Student: The target is bacterial baseplate assembly protein J, and the binder is an 81-residue minibinder.

Target sequence: MRDARAISPSPANVTVSILSTEGDGTATEALLNTVRAVLNAEDTRPVADRLTVQSARIVTWRLNAKLYFYPGPESEPILAAAESSFRKWLAEQGLIGQDVALSAIAAALHVHGVQRVEIIEPTQNMAISDIQAARCESFTISEGGRNE

Starting design: SPLARGIREVQRAILIIPNAGPRAKQLQLESSRMFAGKSKAAKEEDQSALYLAASRMLHNKYELARAREKARKAKKGGHHQ

The two are predicted to dock like this:
Amino acid sequence: MRDARAISPSPANVTVSILSTEGDGTATEALLNTVRAVLNAEDTRPVADRLTVQSARIVTWRLNAKLYFYPGPESEPILAAAESSFRKWLAEQGLIGQDVALSAIAAALHVHGVQRVEIIEPTQNMAISDIQAARCESFTISEGGRNE
Amino acid sequence: SPLARGIREVQRAILIIPNAGPRAKQLQLESSRMFAGKSKAAKEEDQSALYLAASRMLHNKYELARAREKARKAKKGGHHQ
Repeated sequence: MRDARAISPSPANVTVSILSTEGDGTATEALLNTVRAVLNAEDTRPVADRLTVQSARIVTWRLNAKLYFYPGPESEPILAAAESSFRKWLAEQGLIGQDVALSAIAAALHVHGVQRVEIIEPTQNMAISDIQAARCESFTISEGGRNE
Repeated sequence: SPLARGIREVQRAILIIPNAGPRAKQLQLESSRMFAGKSKAAKEEDQSALYLAASRMLHNKYELARAREKARKAKKGGHHQ
């Protein structure tokens, strides 16, 4: 399991959202039923508490970014390093309630040799609620000012 | 089985750990941390899900209890002077 989050929309209610490690992060009904059966067991539940167990809602996004390099040797090793850094950031990003911030994306791409990062998409920060998780479904990272 | 043991551990914690009282916050926080550790150590996703969901539920109770105490202290400070 990648993440879980519990919130109380009101004093007597608890909502637990679950983010799976598999697929797009949507928790299967089998996984949800396992958690429900334990947390809502007859001999352990107070009558006053209401428990909702649900999958985190997945919000997808894509990256299109251009990197501009300082003058010097070939840019391909720097581009590869930036992609590796971004993939590392993605592996730790996308927990429940974590916004997608343009500054964080830029920081992940701004490895040694990069002069500046131009983020073409997304165009603004993505606010992610306490029941949502962001997933980067694809990305394009290219050298700026170059024709493909 | 490891899943059956995990189920019993979580059910016992829910039954025993109080929602309120002098040690409620401490027990909620300590148990939350214990279950987070068990979730990281779990080999199967269903065990990991069970432990992490329990951890987050207990942490939420802890945060609510802490917020109520903070609000009570602020209110008393404003009314008693």

How does this design sit on the target?

Tutor: The structures are computed, and every judgment of binding comes from those models rather than from measurement. In the binder's first helix, Ile7, Val10 and Ile14 rest against Val38 and Leu39 of a target helix. The binder's third helix covers more ground. At one end, its Glu45 hydrogen-bonds to target Ser20 and Thr21. In the middle, its Leu50 and Met57 meet the target helix, while its Leu52 and Arg56 follow the target strand around Ala4. Farther along, its Asn60 and Leu64 reach target Ser8.

Student: Taking that as the working design, what do I14V and S48M do?

Tutor: Predicted affinity is much lower. Binder Ile14 lies against target Leu39, and valine shortens it by a carbon. Binder Ser48 only grazes target Met1, and methionine adds length there. The candidate has no reliable placement, so neither edit can be singled out.

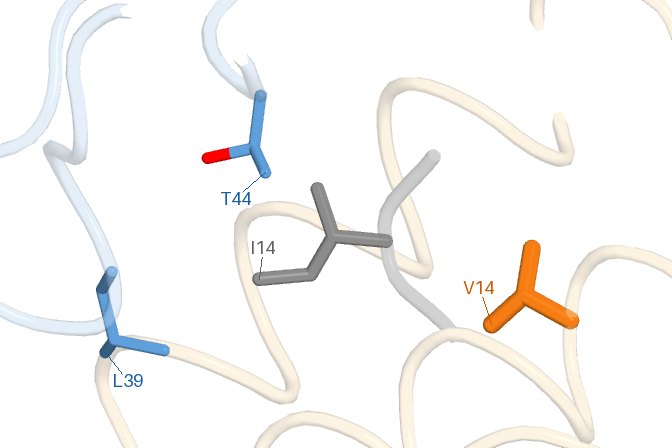
I14V overlaid on the earlier pose near target Leu39 and Thr44, with the old side chain gray, the new one orange and target residues blue. Only one of the repeated predictions is pictured each time, with dashes for its possible hydrogen bonds; the text follows the consensus of the predictions, so the two can differ.

Student: What about V10T with S48T?

Tutor: This candidate is predicted to bind far more weakly, with no dependable pose. Threonine keeps the shape of binder Val10 but would bring a hydroxyl to nonpolar target Val38. That may be costly, though the added branch at binder position 48 could also matter.

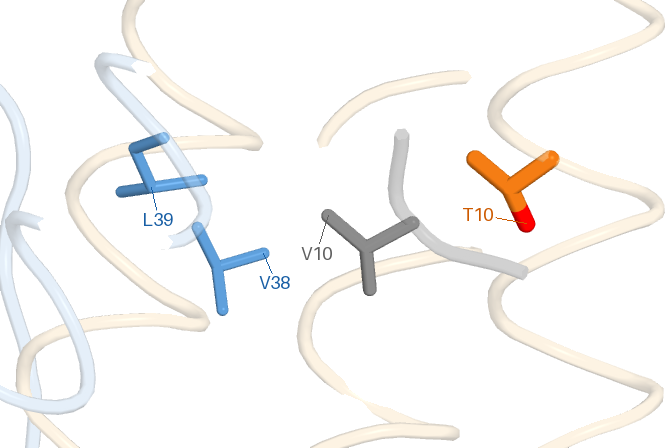
V10T overlaid on the earlier pose beside target Val38 and Leu39.

Student: And D46G with L50E?

Tutor: Predicted affinity falls sharply, and the binder's position becomes uncertain. Binder Leu50 covers target Val38, where glutamate would put a charge against hydrocarbon. Binder Asp46 only brushes target Leu31 and Thr34, but glycine could loosen the third helix. Either could explain the loss.

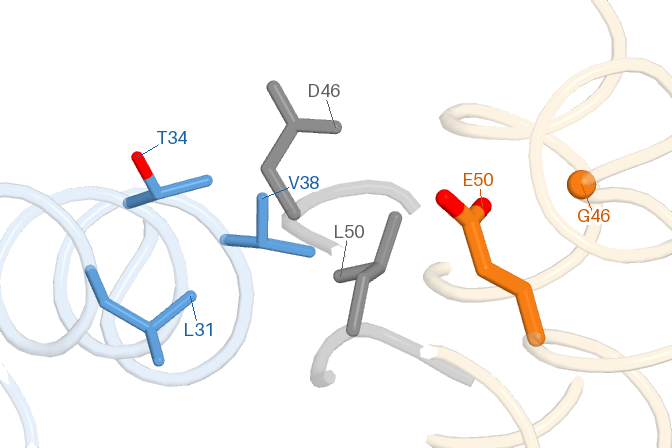
L50E and D46G overlaid on the earlier pose near target Leu31, Thr34 and Val38.

Student: How do S48W and L52I fare?

Tutor: They give much weaker predicted binding. Binder Leu52 lies across target Met1, Asp3 and Ala4, and isoleucine moves its branch nearer the backbone. Tryptophan adds a large ring one helical turn away. Crowding is plausible, but there is no trustworthy pose to confirm it.

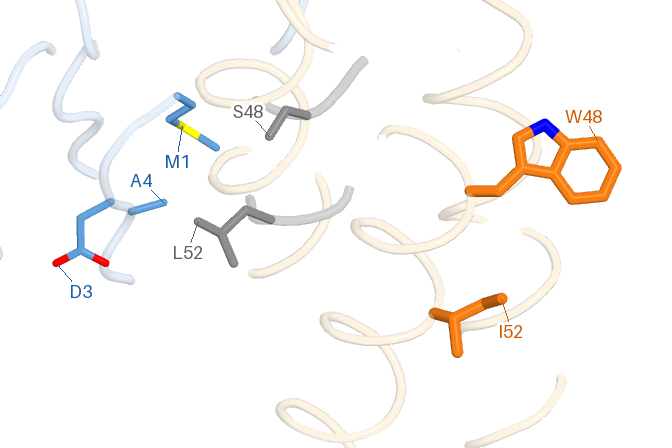
L52I and S48W overlaid on the earlier pose near target Met1, Asp3 and Ala4.

Student: What happens with E45K and L50F?

Tutor: Predicted affinity is far lower, with no settled arrangement. Binder Glu45 sits near the like charge of target Glu22, so lysine might seem attractive, but its side chain cannot accept hydrogen bonds from target Ser20 and Thr21. Phenylalanine may also fit poorly where binder Leu50 meets target Val38.

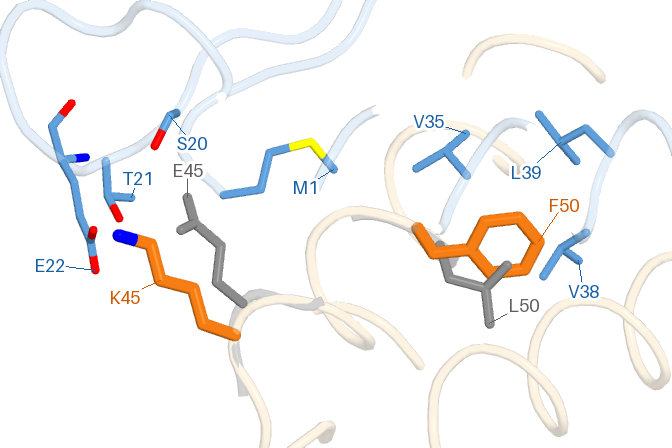
E45K and L50F overlaid on the earlier pose near target Ser20, Thr21, Glu22 and Val38.

Student: What about I14L with N60V?

Tutor: This candidate is predicted to bind much more tightly and becomes the working design. Binder Leu14 keeps the contact with target Leu39 and adds target Glu42. Binder Val60 gives up asparagine's hydrogen bond to target Ser8, stays against target Ala6 and Ile7, and reaches target Val14. A nonpolar side chain plausibly suits those nonpolar strand residues, though the two edits' contributions cannot be separated. Elsewhere, binder Leu3 gains target Thr34, and binder Glu45 loses target Leu31.

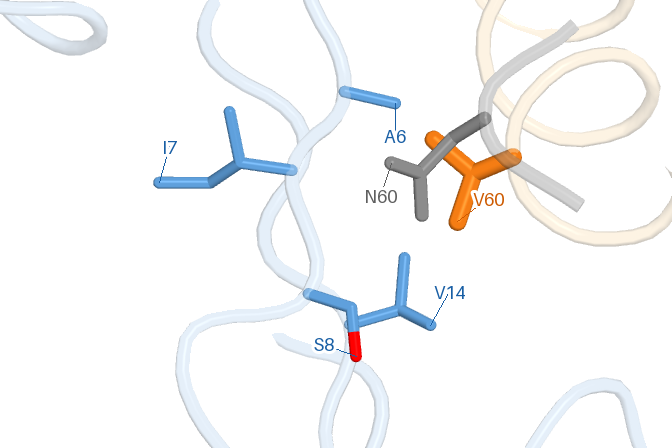
N60V beside target Ala6, Ile7, Ser8 and Val14.

Student: With those edits in place, what does Q11S do?

Tutor: It lowers predicted affinity greatly. Binder Gln11 now only skims target Val38 and Ala41, so the contacts don't explain why the candidate lacks a reliable pose. Serine's weaker tendency to form helices is one possibility.

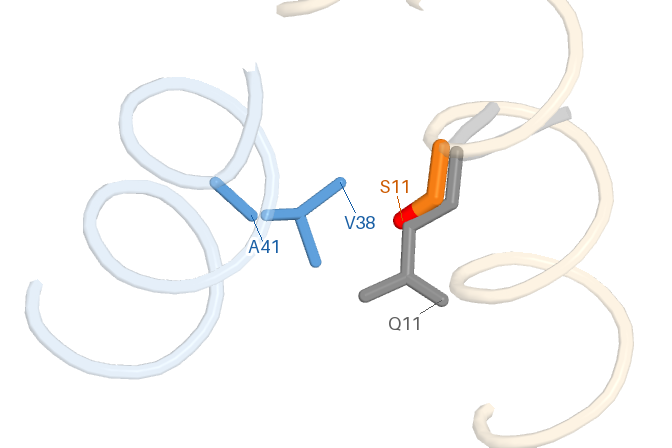
Q11S overlaid on the earlier pose near target Val38 and Ala41.

Student: And N19D together with E45K?

Tutor: Binding is predicted to be far weaker, and the placement is unresolved. Binder Asn19, in a loop, lightly touches target Arg45, Pro46 and Val47, and aspartate adds a charge there. Lysine again removes the binder carboxylate that bonds to target Ser20 and Thr21. That makes E45K a suspect, although it never appears alone.

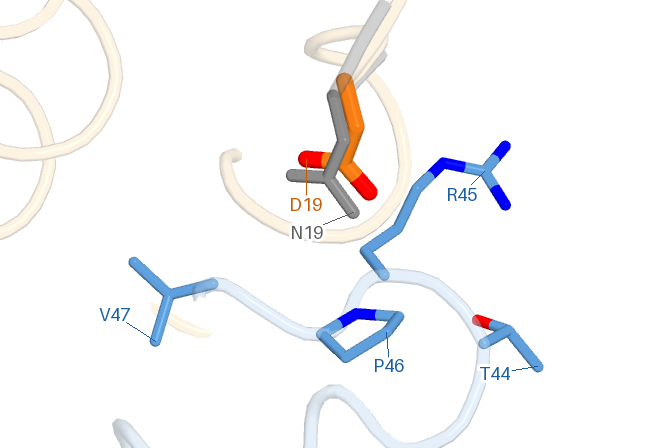
N19D overlaid on the earlier pose near target Thr44, Arg45, Pro46 and Val47.

Student: How does I7T with A53M compare?

Tutor: Its predicted affinity is much lower, without a convincing pose. Threonine makes binder position 7 smaller and more polar beside target Val38. Binder Ala53 faces target Ala4, Val16, Ile18, Val35 and Leu39, touching each lightly. That looks like a pocket to fill, but it may be too shallow for methionine.

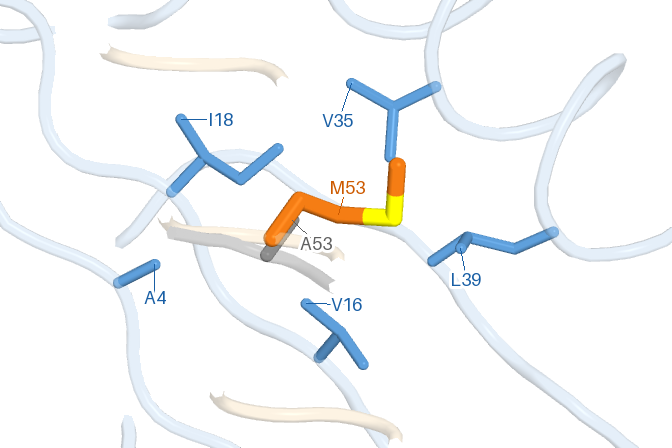
A53M overlaid on the earlier pose among target Ala4, Val16, Ile18, Val35 and Leu39.

Student: What do L15H and L52M give?

Tutor: The pair is predicted to bind much more weakly. Binder Leu15 hydrogen-bonds to target Arg45 through its backbone, which histidine could also do. Methionine puts a more flexible chain where binder Leu52 meets target Asp3 and Ala4. With the candidate's placement in doubt, the cause stays unclear.

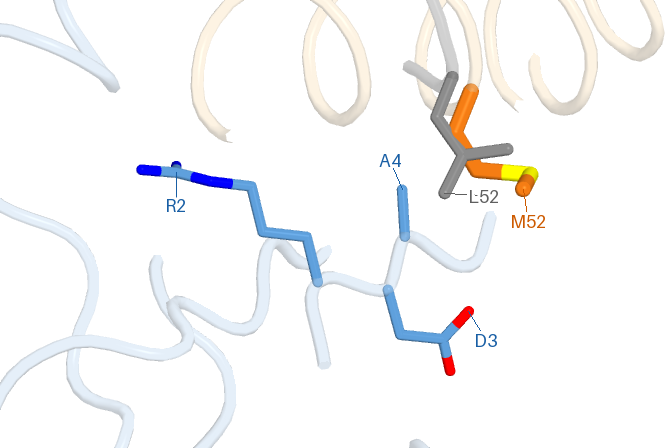
L52M beside target Arg2, Asp3 and Ala4.

Student: And M57H by itself?

Tutor: Predicted affinity drops steeply, and no clear pose emerges. Binder Met57 nestles against target Leu39 and Leu51. Histidine replaces a pliable, nonpolar chain with a rigid, polar ring, which probably suits those leucines poorly.

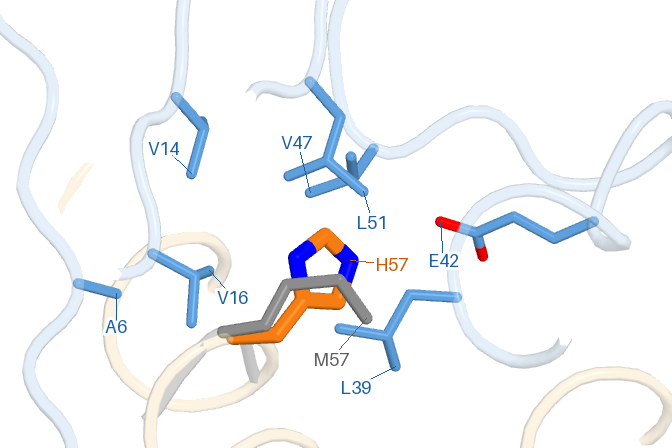
M57H overlaid on the earlier pose near target Val16, Leu39, Val47 and Leu51.

Student: What does I7M do?

Tutor: Predicted affinity is lower. Binder Met7 still meets target Val38, as isoleucine does, so the contacts alone don't account for it. Perhaps the stiffer, branched isoleucine fits that surface with less loss of freedom.

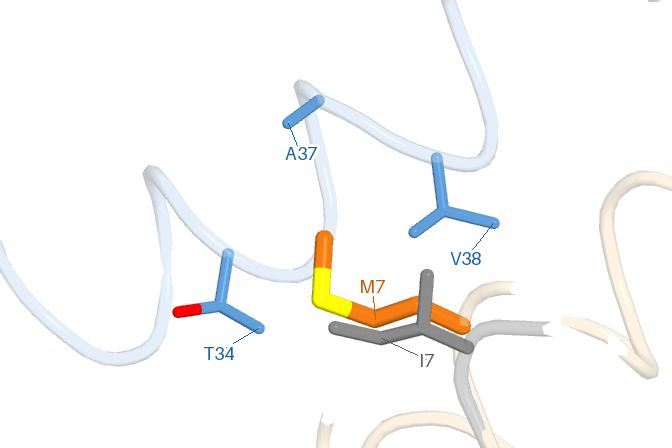
I7M beside target Thr34, Ala37 and Val38.

Student: How about L15A with L64Q?

Tutor: Predicted affinity is higher, and both edits join the working design. Binder Gln64 hydrogen-bonds to target Ser8, where leucine simply rests against it, so a polar side chain may suit this loop better. Binder Ala15 has no steady contact, losing the backbone bond to target Arg45, and binder Leu14 slips off target Leu39. The new hydrogen bond is an appealing explanation, but neither edit is isolated.

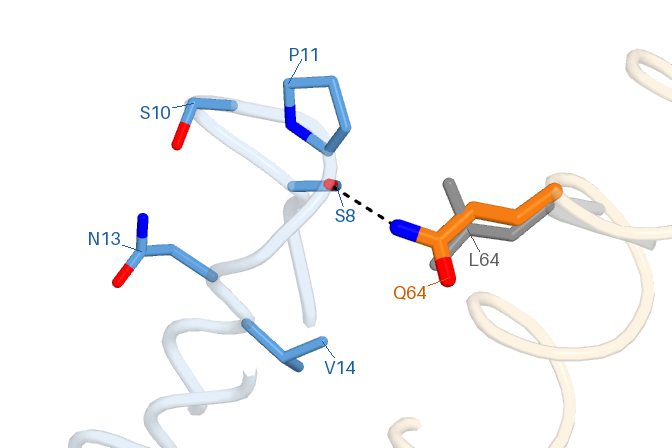
L64Q near target Ser8, Ser10 and Pro11.

Student: From there, what do A54L and V60R do?

Tutor: The candidate is predicted to bind far more weakly and cannot be placed with confidence. Binder Ala54 just reaches target Leu39, and leucine may crowd it. Arginine would bring length and charge to where binder Val60 meets nonpolar target Ala6, Ile7 and Val14.

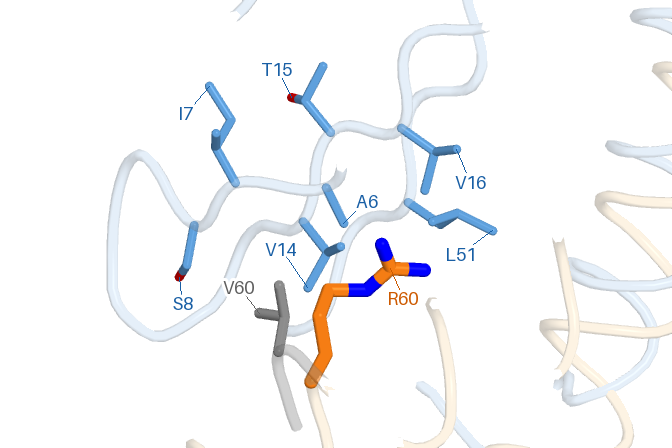
V60R overlaid on the earlier pose near target Ala6, Ile7, Ser8 and Val14.

Student: And V10I with A54V?

Tutor: Predicted affinity is much lower. Binder position 10 still lies against target Val38, and position 54 still grazes target Leu39. Elsewhere, binder Ile17 and Asn19 pick up target Arg45 and binder Ala53 meets target Val35, while binder Leu3 loses target Thr34. The added bulk may shift the helices, but the contacts don't explain so large a loss.

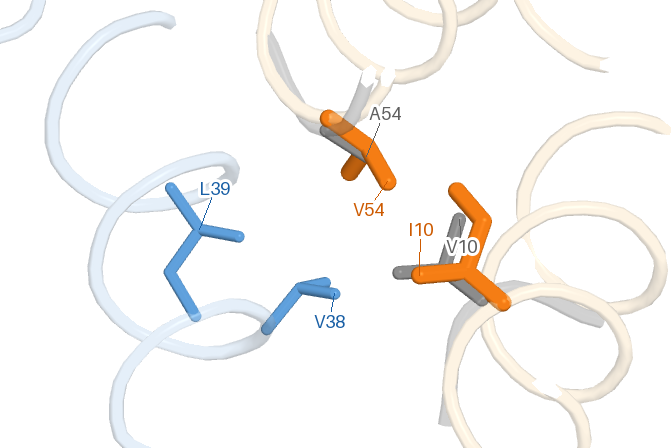
V10I and A54V beside target Val38 and Leu39.

Student: What comes of M57I and V60I?

Tutor: They weaken predicted binding. Binder Ile57 keeps target Leu39 and Leu51 and adds target Val16 and Val47. Binder Ile60 keeps target Ala6 and Ile7 but trades target Val14 for Ser8. Binder Glu45 also settles against target Ser20 and Leu31. Touching more residues need not mean fitting better, and the shapes of methionine and valine may matter here.

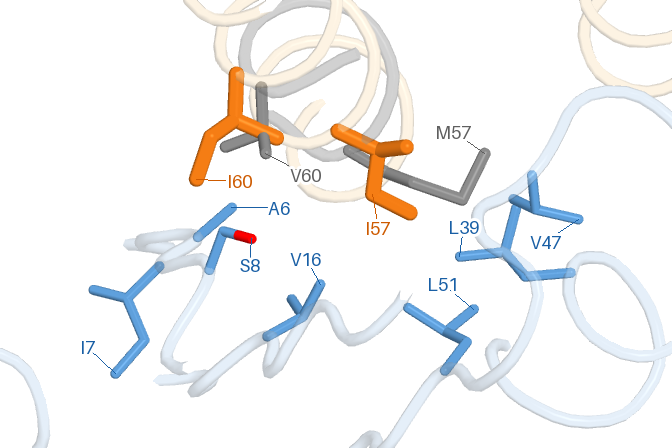
M57I and V60I near target Ala6, Ile7, Ser8, Val16, Leu39, Val47 and Leu51.

Student: What about A49L?

Tutor: It is predicted to bind more tightly, and the edit is carried into the working design. Binder Ala49 touches target Met1 and Leu31, whereas leucine reaches target Arg2, Asp3, Ile18 and Leu31. This edit stands alone, so it earns the credit, probably by filling space beside nonpolar target Ile18 and Leu31. Other contacts adjust: binder Leu14 regains target Leu39 and binder Ile7 adds target Thr34, while binder Glu45 and Leu52 leave target Met1, and binder Arg56 loses its bond to the backbone of target Ala4.

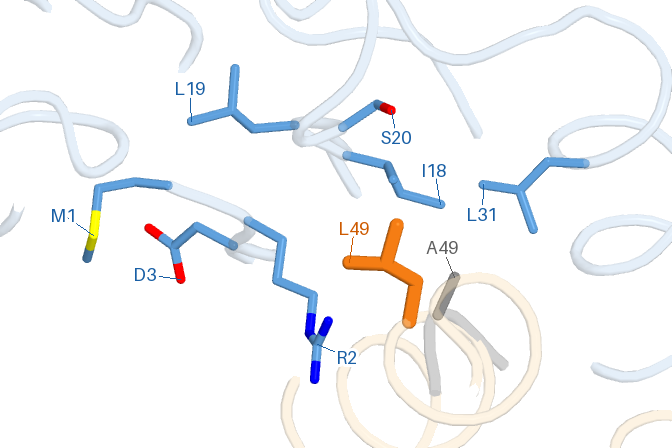
A49L near target Met1, Arg2, Asp3, Ile18 and Leu31.

Student: How do L52V and R56I fare on that design?

Tutor: Predicted affinity is far lower, with no secure pose. Binder Leu52 and Arg56 lie along the target strand from Asp3 to Ala6. Both replacements are shorter and branch next to the backbone, so they may fall short of the strand or destabilize the helix.

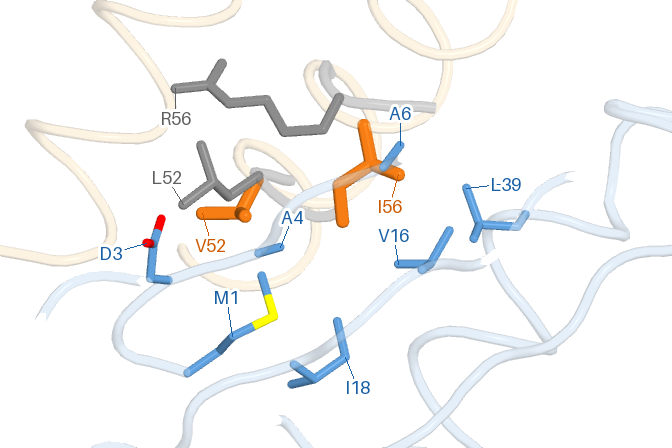
R56I and L52V near target Asp3, Ala4 and Ala6.

Student: And E45R with A53E?

Tutor: Much weaker binding is predicted, and the placement is again uncertain. Arginine cannot accept hydrogen bonds from target Ser20 and Thr21 as binder Glu45 can. Glutamate in place of binder Ala53 would push a charge toward target Val16, Ile18 and Val35. Either might be enough.

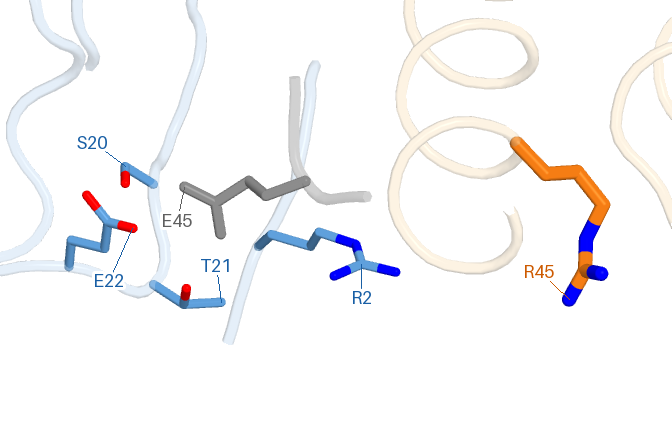
E45R overlaid on the earlier pose near target Arg2, Ser20, Thr21 and Glu22.

Student: Which design ranks highest overall?

Tutor: The one carrying I14L, L15A, A49L, N60V and L64Q. Its predicted affinity is much higher than the starting design's, and its interface is modelled with confidence.

Final design: SPLARGIREVQRALAIIPNAGPRAKQLQLESSRMFAGKSKAAKEEDQSLLYLAASRMLHVKYEQARAREKARKAKKGGHHQ

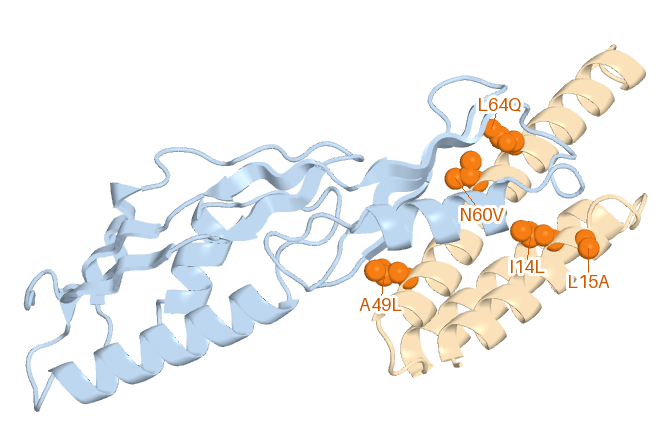
The whole final complex, with the target pale blue, the binder pale orange and side chains that differ from the start as orange spheres.

Student: So what does this target want from a binder?

Tutor: The predictions favor a closely fitted nonpolar center. Binder Ile7, Val10, Leu14, Leu50 and Met57 cover the target helix around Val38 and Leu39. Leucine at binder position 49 reaches target Ile18 and Leu31, and a compact valine at 60 meets target Ala6, Ile7 and Val14. Binder Leu52 and Arg56 supply the reach to line the target strand.

At the ends of the third helix, they favor hydrogen-bonding side chains: binder Glu45 for target Ser20 and Thr21, binder Ser48 for target Arg2, and binder Gln64 for target Ser8 and the backbone of target Pro11.

They disfavor polar or charged groups in the center, extra bulk at binder positions 48, 53 and 54, and a positive charge at 45, though most of that evidence comes from paired edits. The clearest predicted preferences come from single edits to the binder: isoleucine over methionine at 7, glutamine over serine at 11, leucine over alanine at 49, and methionine over histidine at 57.